# Side-chain mutations in a minibinder against a Geovibrionaceae response regulator receiver protein

The target was a response regulator receiver protein from Geovibrionaceae.

Target sequence: MAYRILLAEDNEMEQSALKDIFTSEGYQVDSVSNGLFALDKVKDNEYHLIVTDLVMPVSDGIQFLYSLSSLDREIPVIVLTGYDNIENMLSAYQMGAIDVLYKPYDVDKLLDLCRKILENRI

Starting binder sequence: SILSVDYQAKEQKKQLKELLEQIKEAGADTKMQEKIVALFVKNVNEAVKAKDPEKALKELKQLLDQLAPHFQYVIRKAEEKQAAEAQ

Predicted structure:
Amino acid sequence: MAYRILLAEDNEMEQSALKDIFTSEGYQVDSVSNGLFALDKVKDNEYHLIVTDLVMPVSDGIQFLYSLSSLDREIPVIVLTGYDNIENMLSAYQMGAIDVLYKPYDVDKLLDLCRKILENRI
Amino acid sequence: SILSVDYQAKEQKKQLKELLEQIKEAGADTKMQEKIVALFVKNVNEAVKAKDPEKALKELKQLLDQLAPHFQYVIRKAEEKQAAEAQ
């Protein structure tokens, strides 16, 4: 059974590029463009990993992380963020993100992190 | 200047189109990357006509910097697959 990843990214080009890569690596990927849709997906589905941008138009990623912590589900979260939002990096760790990557991030580093989290969960 | 803006736009579109061609040459499926390139080209053409074209192109350059590693990853994986199949 393949691991399931929830990808939350509002930029269609970045979302499509990353979803294609995750799918080619054998993951099942659901993608959403904002935190409200991300939260709905988590309530209705089981995910092994969440990869999220912090800056999204309708409901930002910080609010999504806060809402997620309230659901009493321990799903690992990787945050992707731009350099112009360093405060949100610190907030993401405070809200329980397991790691934060700055854009532009190294695709190999992201995939290595995903594999370590999903396959060696210790 | 406007000439500098047009040059930047041309170079940004060229860079991503060249990566797409490398994916095709490596024999990988390009449907997703063709869609991404078409959207990027559209956004660059609109950026040249924006009220502040330099700012808009700067933002698109940041996006290009993130997209390029994804395309390069796809190229590398396609080339590795070809090499493995040749053995």

All structures and effects on binding described here were predicted by computation, not measured in a laboratory.

## Binder positions 39 and 63

In round 1, the mutation Leu39Asn in binder helix 2 ranked lower than the starting design, which remained the baseline. A hydrophobic side chain had given way to a small polar amide. Neither version could be placed reliably on the target, so no contact explained the difference.

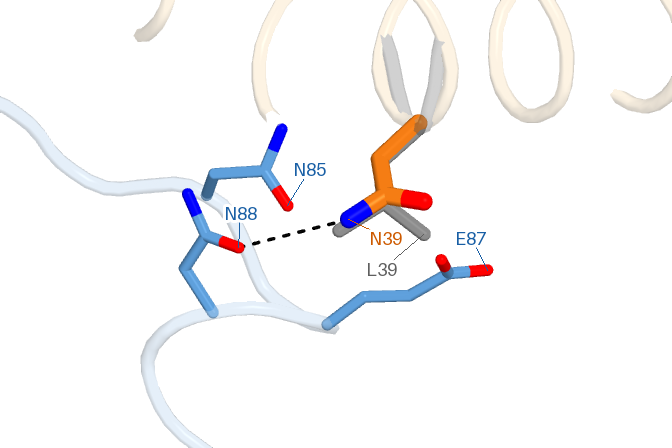
Leu39Asn near target Asn85, Glu87 and Asn88, with the old binder laid onto the new pose, the old side chain in gray, the new one in orange and target residues in blue. The close-ups each come from a single predicted structure, whose polar contacts are dashed; the discussion ignores those that don't recur across predictions.

Round 2 tested Leu39Tyr at the same position, and it was predicted to impair binding. The binding mode was still uncertain, leaving no structural account of why the large aromatic ring fared worse than leucine. Leu39 was kept.

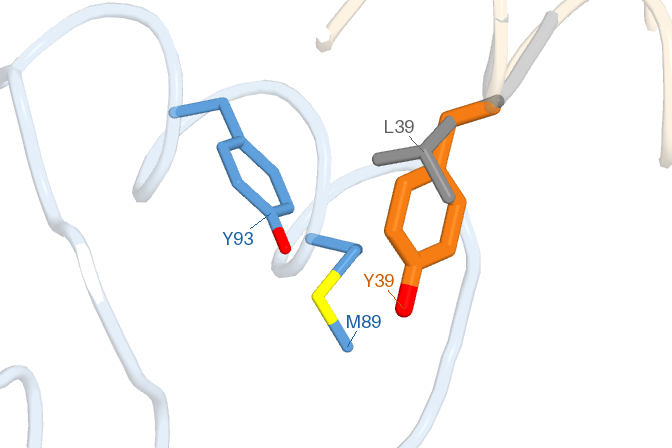
Leu39Tyr near target Met89 and Tyr93, with the old binder superposed on the new pose.

With Leu63Thr in binder helix 3, the modelled interface improved greatly in round 3. The binder now adopted a well-defined pose, in which Thr63 formed a hydrogen bond with target Asn11 and rested against target Met13. Threonine offers both a hydroxyl and a methyl group, which probably suited this partly polar, partly hydrophobic site better than the bulkier leucine. This variant became the baseline.

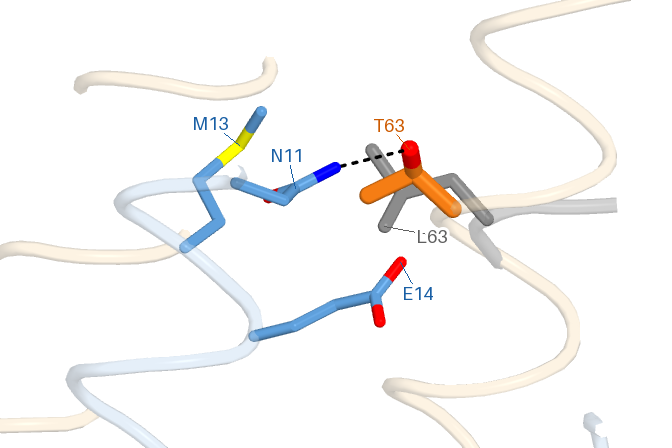
Leu63Thr with target Asn11, Met13 and Glu14.

## The face of helix 3 and binder position 36

His70Ala, made in helix 3 in round 4, was predicted to be severely damaging. In the baseline, the histidine lay among target Ala17, Leu18, Ile21, Tyr105 and Val107 and was hydrogen-bonded to Tyr105. With alanine, the binder had no dependable placement. A methyl group presumably could neither fill this largely hydrophobic site nor replace the polar interaction, and His70 was retained.

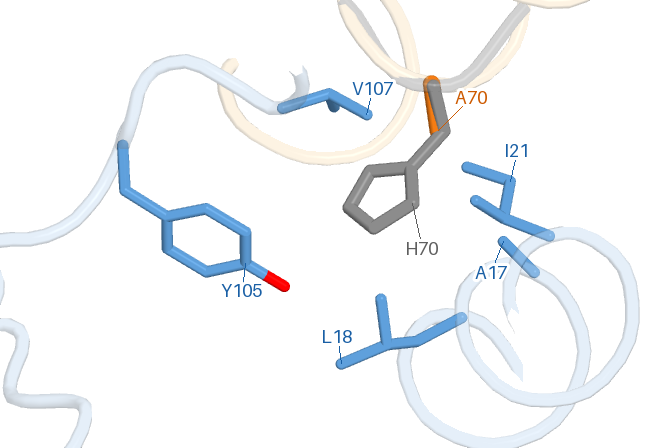
His70Ala among target Ala17, Leu18, Ile21, Tyr105 and Val107.

Round 5 introduced Gln66Lys, one helical turn earlier, and the variant ranked far lower than the baseline. The glutamine had lain against target Glu14, Pro104 and Tyr105, with a hydrogen bond to the Tyr105 backbone. Although lysine might seem a natural partner for Glu14, the pose became uncertain and the mutation was dropped. A long, charged side chain may have been hard to accommodate against the proline and tyrosine rings.

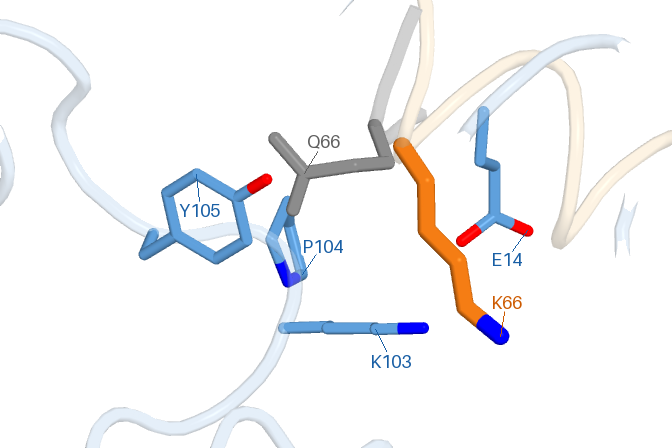
Gln66Lys beside target Glu14, Lys103, Pro104 and Tyr105.

In round 6, Tyr73Ile in helix 3 was expected to reduce affinity sharply. The tyrosine had contacted target Ile21, Val107, Asp108 and Leu111 while forming a hydrogen bond with target Glu25. The isoleucine variant gave no reliable complex and was set aside. Hydrophobicity alone seemed insufficient here, perhaps because a shorter, branched side chain lacked the reach and flat surface of the ring.

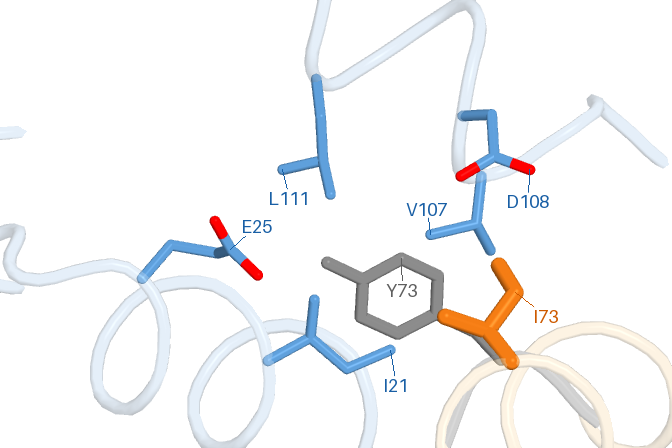
Tyr73Ile laid onto the earlier design's pose, with target Ile21, Glu25, Val107, Asp108 and Leu111.

Ile36Ala in helix 2 followed in round 7, and the modelled interface deteriorated markedly. The isoleucine had covered Met13, Ser16 and Ala17 on a target helix, whereas the alanine variant lacked a settled pose. Small target residues such as serine and alanine leave room that a sizeable binder side chain was probably needed to fill. Ile36 stayed.

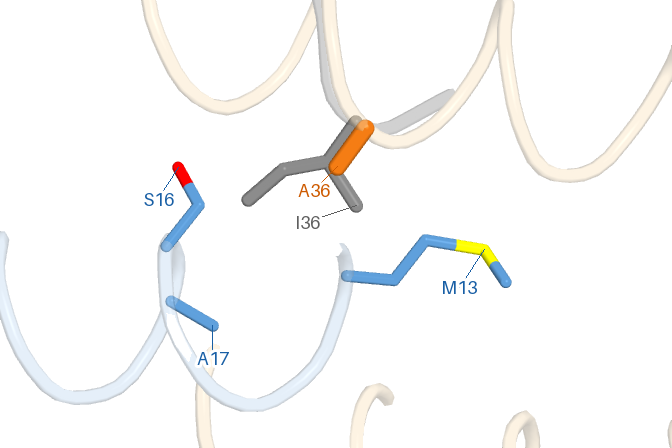
Ile36Ala opposite target Met13, Ser16 and Ala17.

## The basic residues at the edge of the helix 3 face

Round 8 reversed a charge in helix 3 with Lys77Asp, which ranked far lower and was discarded. The lysine had only grazed target Glu25, yet with aspartate the binder could no longer be positioned with confidence. So light a contact did not by itself explain the loss. Repulsion from Glu25 and the low helix propensity of aspartate were both possible contributors.

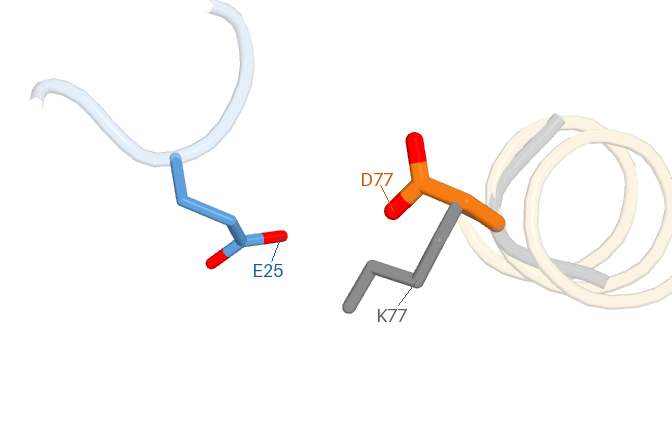
Lys77Asp near target Glu25, with the variant superposed on the earlier design's pose.

At the adjacent position, Arg76Thr was predicted in round 9 to impair binding severely. The arginine had formed a salt bridge with target Asp108, and the threonine variant had no well-defined binding mode. A short, neutral side chain cannot supply that charge pairing, which plausibly contributed to the decline. The baseline was unchanged.

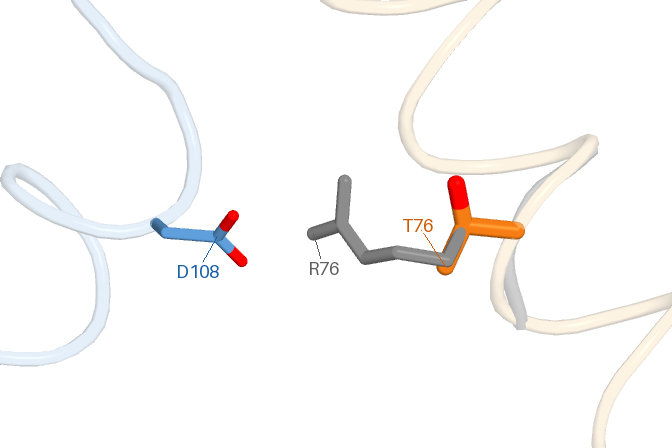
Arg76Thr laid onto the earlier design's pose, beside target Asp108.

## The binder's aromatic residues and the surroundings of target Met13

Round 10 returned to binder position 70 with His70Arg, which was predicted to be highly damaging. Histidine had fitted between target Ala17, Leu18, Ile21, Tyr105 and Val107, but arginine yielded no trustworthy pose and was not adopted. Taken with the alanine result, this suggested that the site favored a compact ring able to form a hydrogen bond. Arginine can also donate hydrogen bonds, but its length and charge were probably ill suited to these mostly nonpolar neighbors.

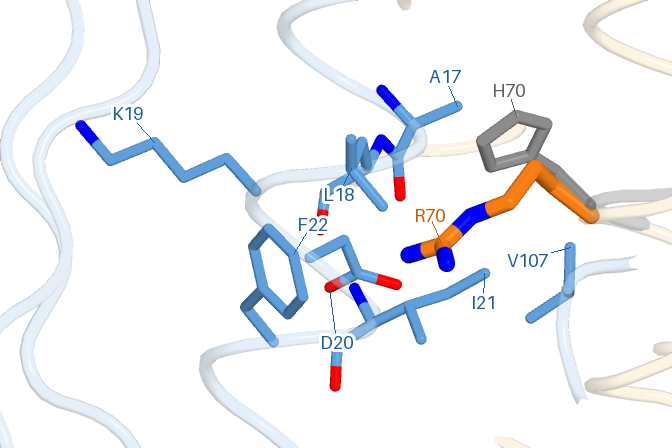
His70Arg superposed on the earlier design's pose, with target Ala17, Leu18, Lys19, Asp20, Ile21, Phe22 and Val107.

Tyr73Phe, in round 11, was expected to reduce affinity, though less drastically than isoleucine at that position. The phenylalanine still lay against target Ile21, Val107 and Leu111, but the hydrogen bond to Glu25 and the contact with Asp108 were gone. Elsewhere, binder Asp65 gained a contact with target Pro104, which did not make up the difference. The ring thus appeared sufficient to hold the pose, with the hydroxyl adding a further benefit, and tyrosine was kept.

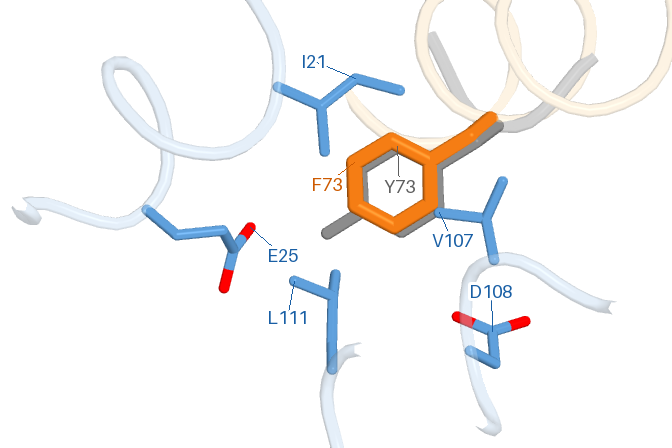
Tyr73Phe with target Ile21, Glu25, Val107, Asp108 and Leu111.

In round 12, Leu67Ala in helix 3 ranked far lower than the baseline. The leucine had leaned on target Met13, and shortening it left the binder's placement unresolved. Leu67, which was retained, probably helped to bury the methionine and may also have supported the binder's own fold.

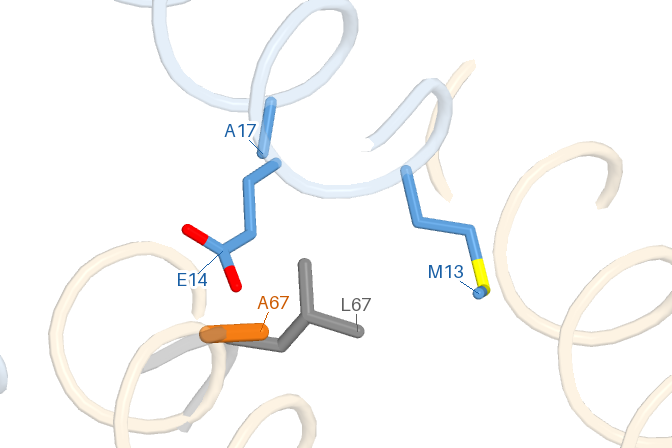
Leu67Ala laid onto the earlier design's pose, near target Met13, Glu14 and Ala17.

When Phe40Leu was made in helix 2 in round 13, the modelled interface deteriorated sharply. The phenylalanine had also touched target Met13, while the leucine variant produced no reliable complex and was rejected. Aromatic rings often interact favorably with methionine, and leucine may have lacked the size or shape to substitute.

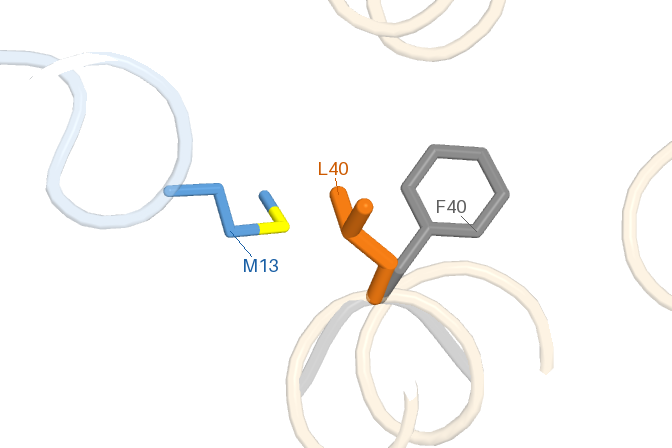
Phe40Leu beside target Met13, with the variant superposed on the earlier design's pose.

Round 14 cut the same side chain back further with Phe40Ala, which was expected to reduce affinity greatly. The ring that had met target Met13 was absent, and the pose was again uncertain. Since neither a medium nor a small aliphatic residue could stand in, the bulk or aromatic character of Phe40 seemed important, and it remained in the baseline.

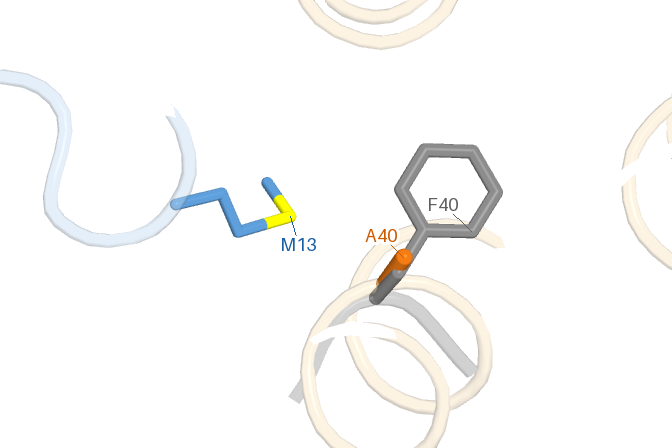
Phe40Ala beside target Met13.

## Around the target's acidic residues

Gln33Arg in helix 2 was predicted to be advantageous in round 15. The glutamine's hydrogen bond to target Asp20 became a salt bridge with the same residue. Pairing the carboxylate with a positive charge instead of a neutral amide was the likely source of the gain. Arg33 was carried forward alongside Thr63 in the new baseline.

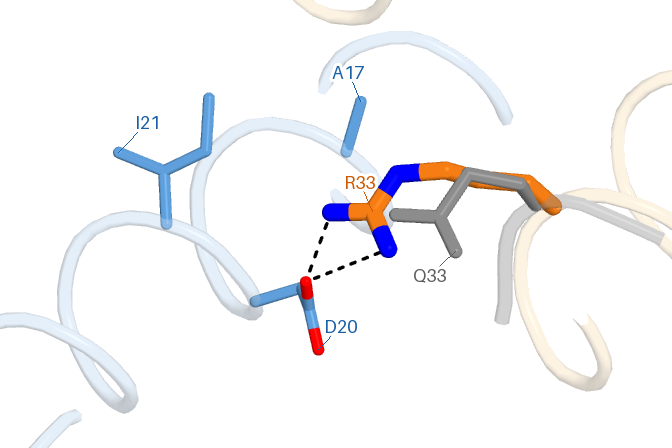
Gln33Arg with target Ala17, Asp20 and Ile21.

Round 16 applied Leu39Asn to this updated baseline, and the variant ranked lower, as in round 1. This time the contacts could be compared: leucine touched target Glu12 and Met13, whereas asparagine reached only Met13. Together with the earlier tyrosine result, this suggested that a medium-sized aliphatic side chain fitted the position best. Leu39 was again kept.

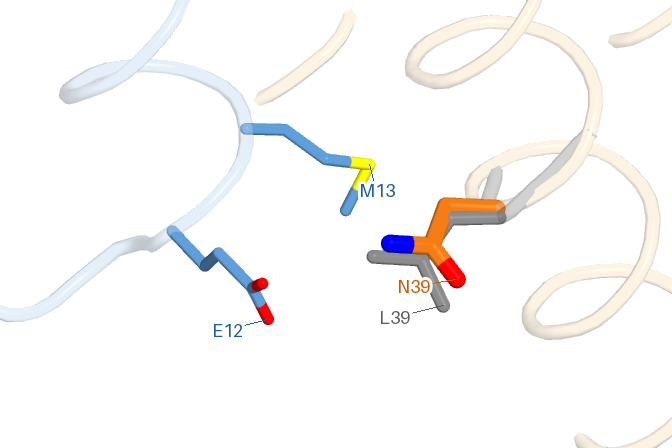
Leu39Asn next to target Glu12 and Met13.

In round 17, Arg76Lys in helix 3 was predicted to impair binding severely. Both side chains formed a salt bridge with target Asp108, so the contacts did not explain the result. The broader hydrogen-bonding geometry of arginine's guanidinium group, which lysine and threonine both lack, may have mattered. Arg76 was retained.

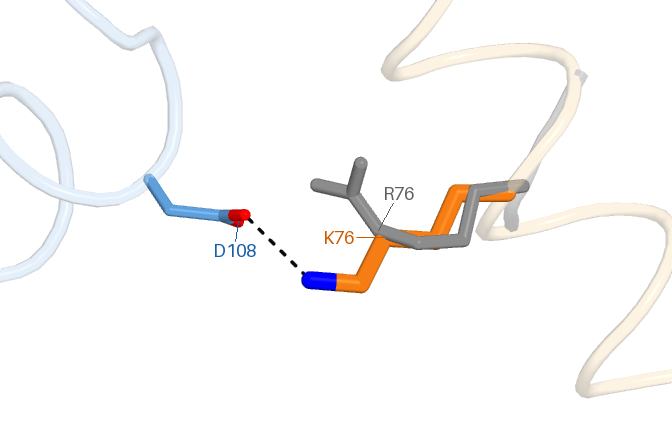
Arg76Lys facing target Asp108.

Gln66Val in helix 3, tested in round 18, was expected to enhance affinity. Valine gave up the hydrogen bond to the backbone of target Tyr105, but it preserved the packing against Glu14, Pro104 and Tyr105 and added a contact with target Lys103. Close packing by a compact, uncharged residue apparently counted for more than that bond, a reading consistent with the poor showing of lysine here. Val66 joined the baseline.

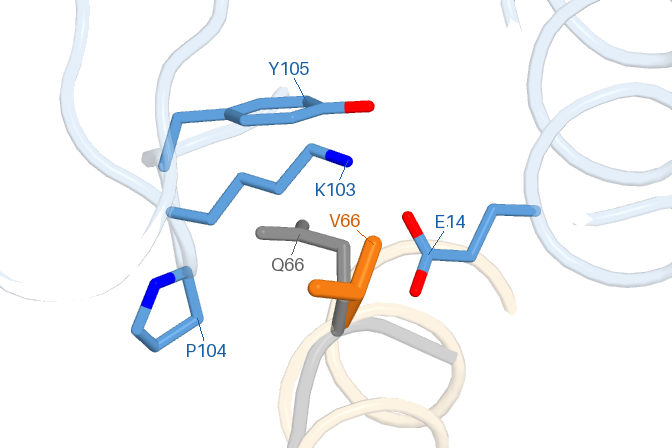
Gln66Val against target Glu14, Lys103, Pro104 and Tyr105.

Round 19 introduced Arg33Leu in helix 2, which ranked far lower and was not kept. Leucine could not reproduce the arginine's salt bridge to target Asp20, and the binder lost its well-defined pose. Because glutamine and arginine had both engaged that carboxylate, the position appeared to need a polar partner for it, preferably a positively charged one.

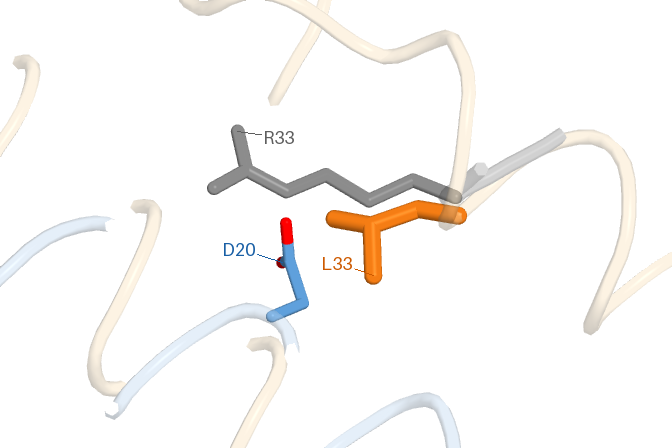
Arg33Leu laid onto the earlier design's pose, near target Asp20.

## The interface as a whole

The best design of the series came from round 18 and carried Gln33Arg, Leu63Thr and Gln66Val. It ranked far higher than the starting design, and its interface was predicted with confidence.

Final binder sequence: SILSVDYQAKEQKKQLKELLEQIKEAGADTKMREKIVALFVKNVNEAVKAKDPEKALKELKQTLDVLAPHFQYVIRKAEEKQAAEAQ

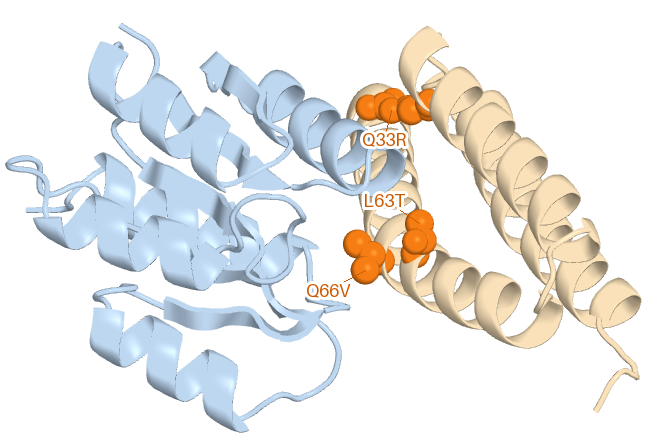
The whole final complex, with the target in pale blue, the binder in pale orange and the side chains that differ from the start as orange spheres.

The predictions favored a binder that covered two hydrophobic regions of the target. Around target Met13 and the neighboring helical surface, they preferred the substantial nonpolar side chains of binder Ile36, Leu39, Phe40 and Leu67, together with the small Thr63, which could hydrogen-bond to target Asn11. Around target Ile21 and Val107, they preferred rings bearing polar groups: binder His70, bonded to target Tyr105, and binder Tyr73, bonded to target Glu25. Compact valine was the best residue tried at binder position 66, against the target loop from Lys103 to Tyr105. Arginines at binder positions 33 and 76 were the favored partners for target Asp20 and Asp108, respectively.

The predictions argued against shrinking binder residues 36, 40 or 67, removing the rings at 70 and 73, or placing asparagine or tyrosine at 39. They also disfavored leucine at 33 or 63, long cationic side chains at 66 or 70, and aspartate at 77. Even the conservative exchanges Tyr73Phe and Arg76Lys ranked lower, suggesting that shape and hydrogen-bonding geometry mattered to this target along with charge and hydrophobicity.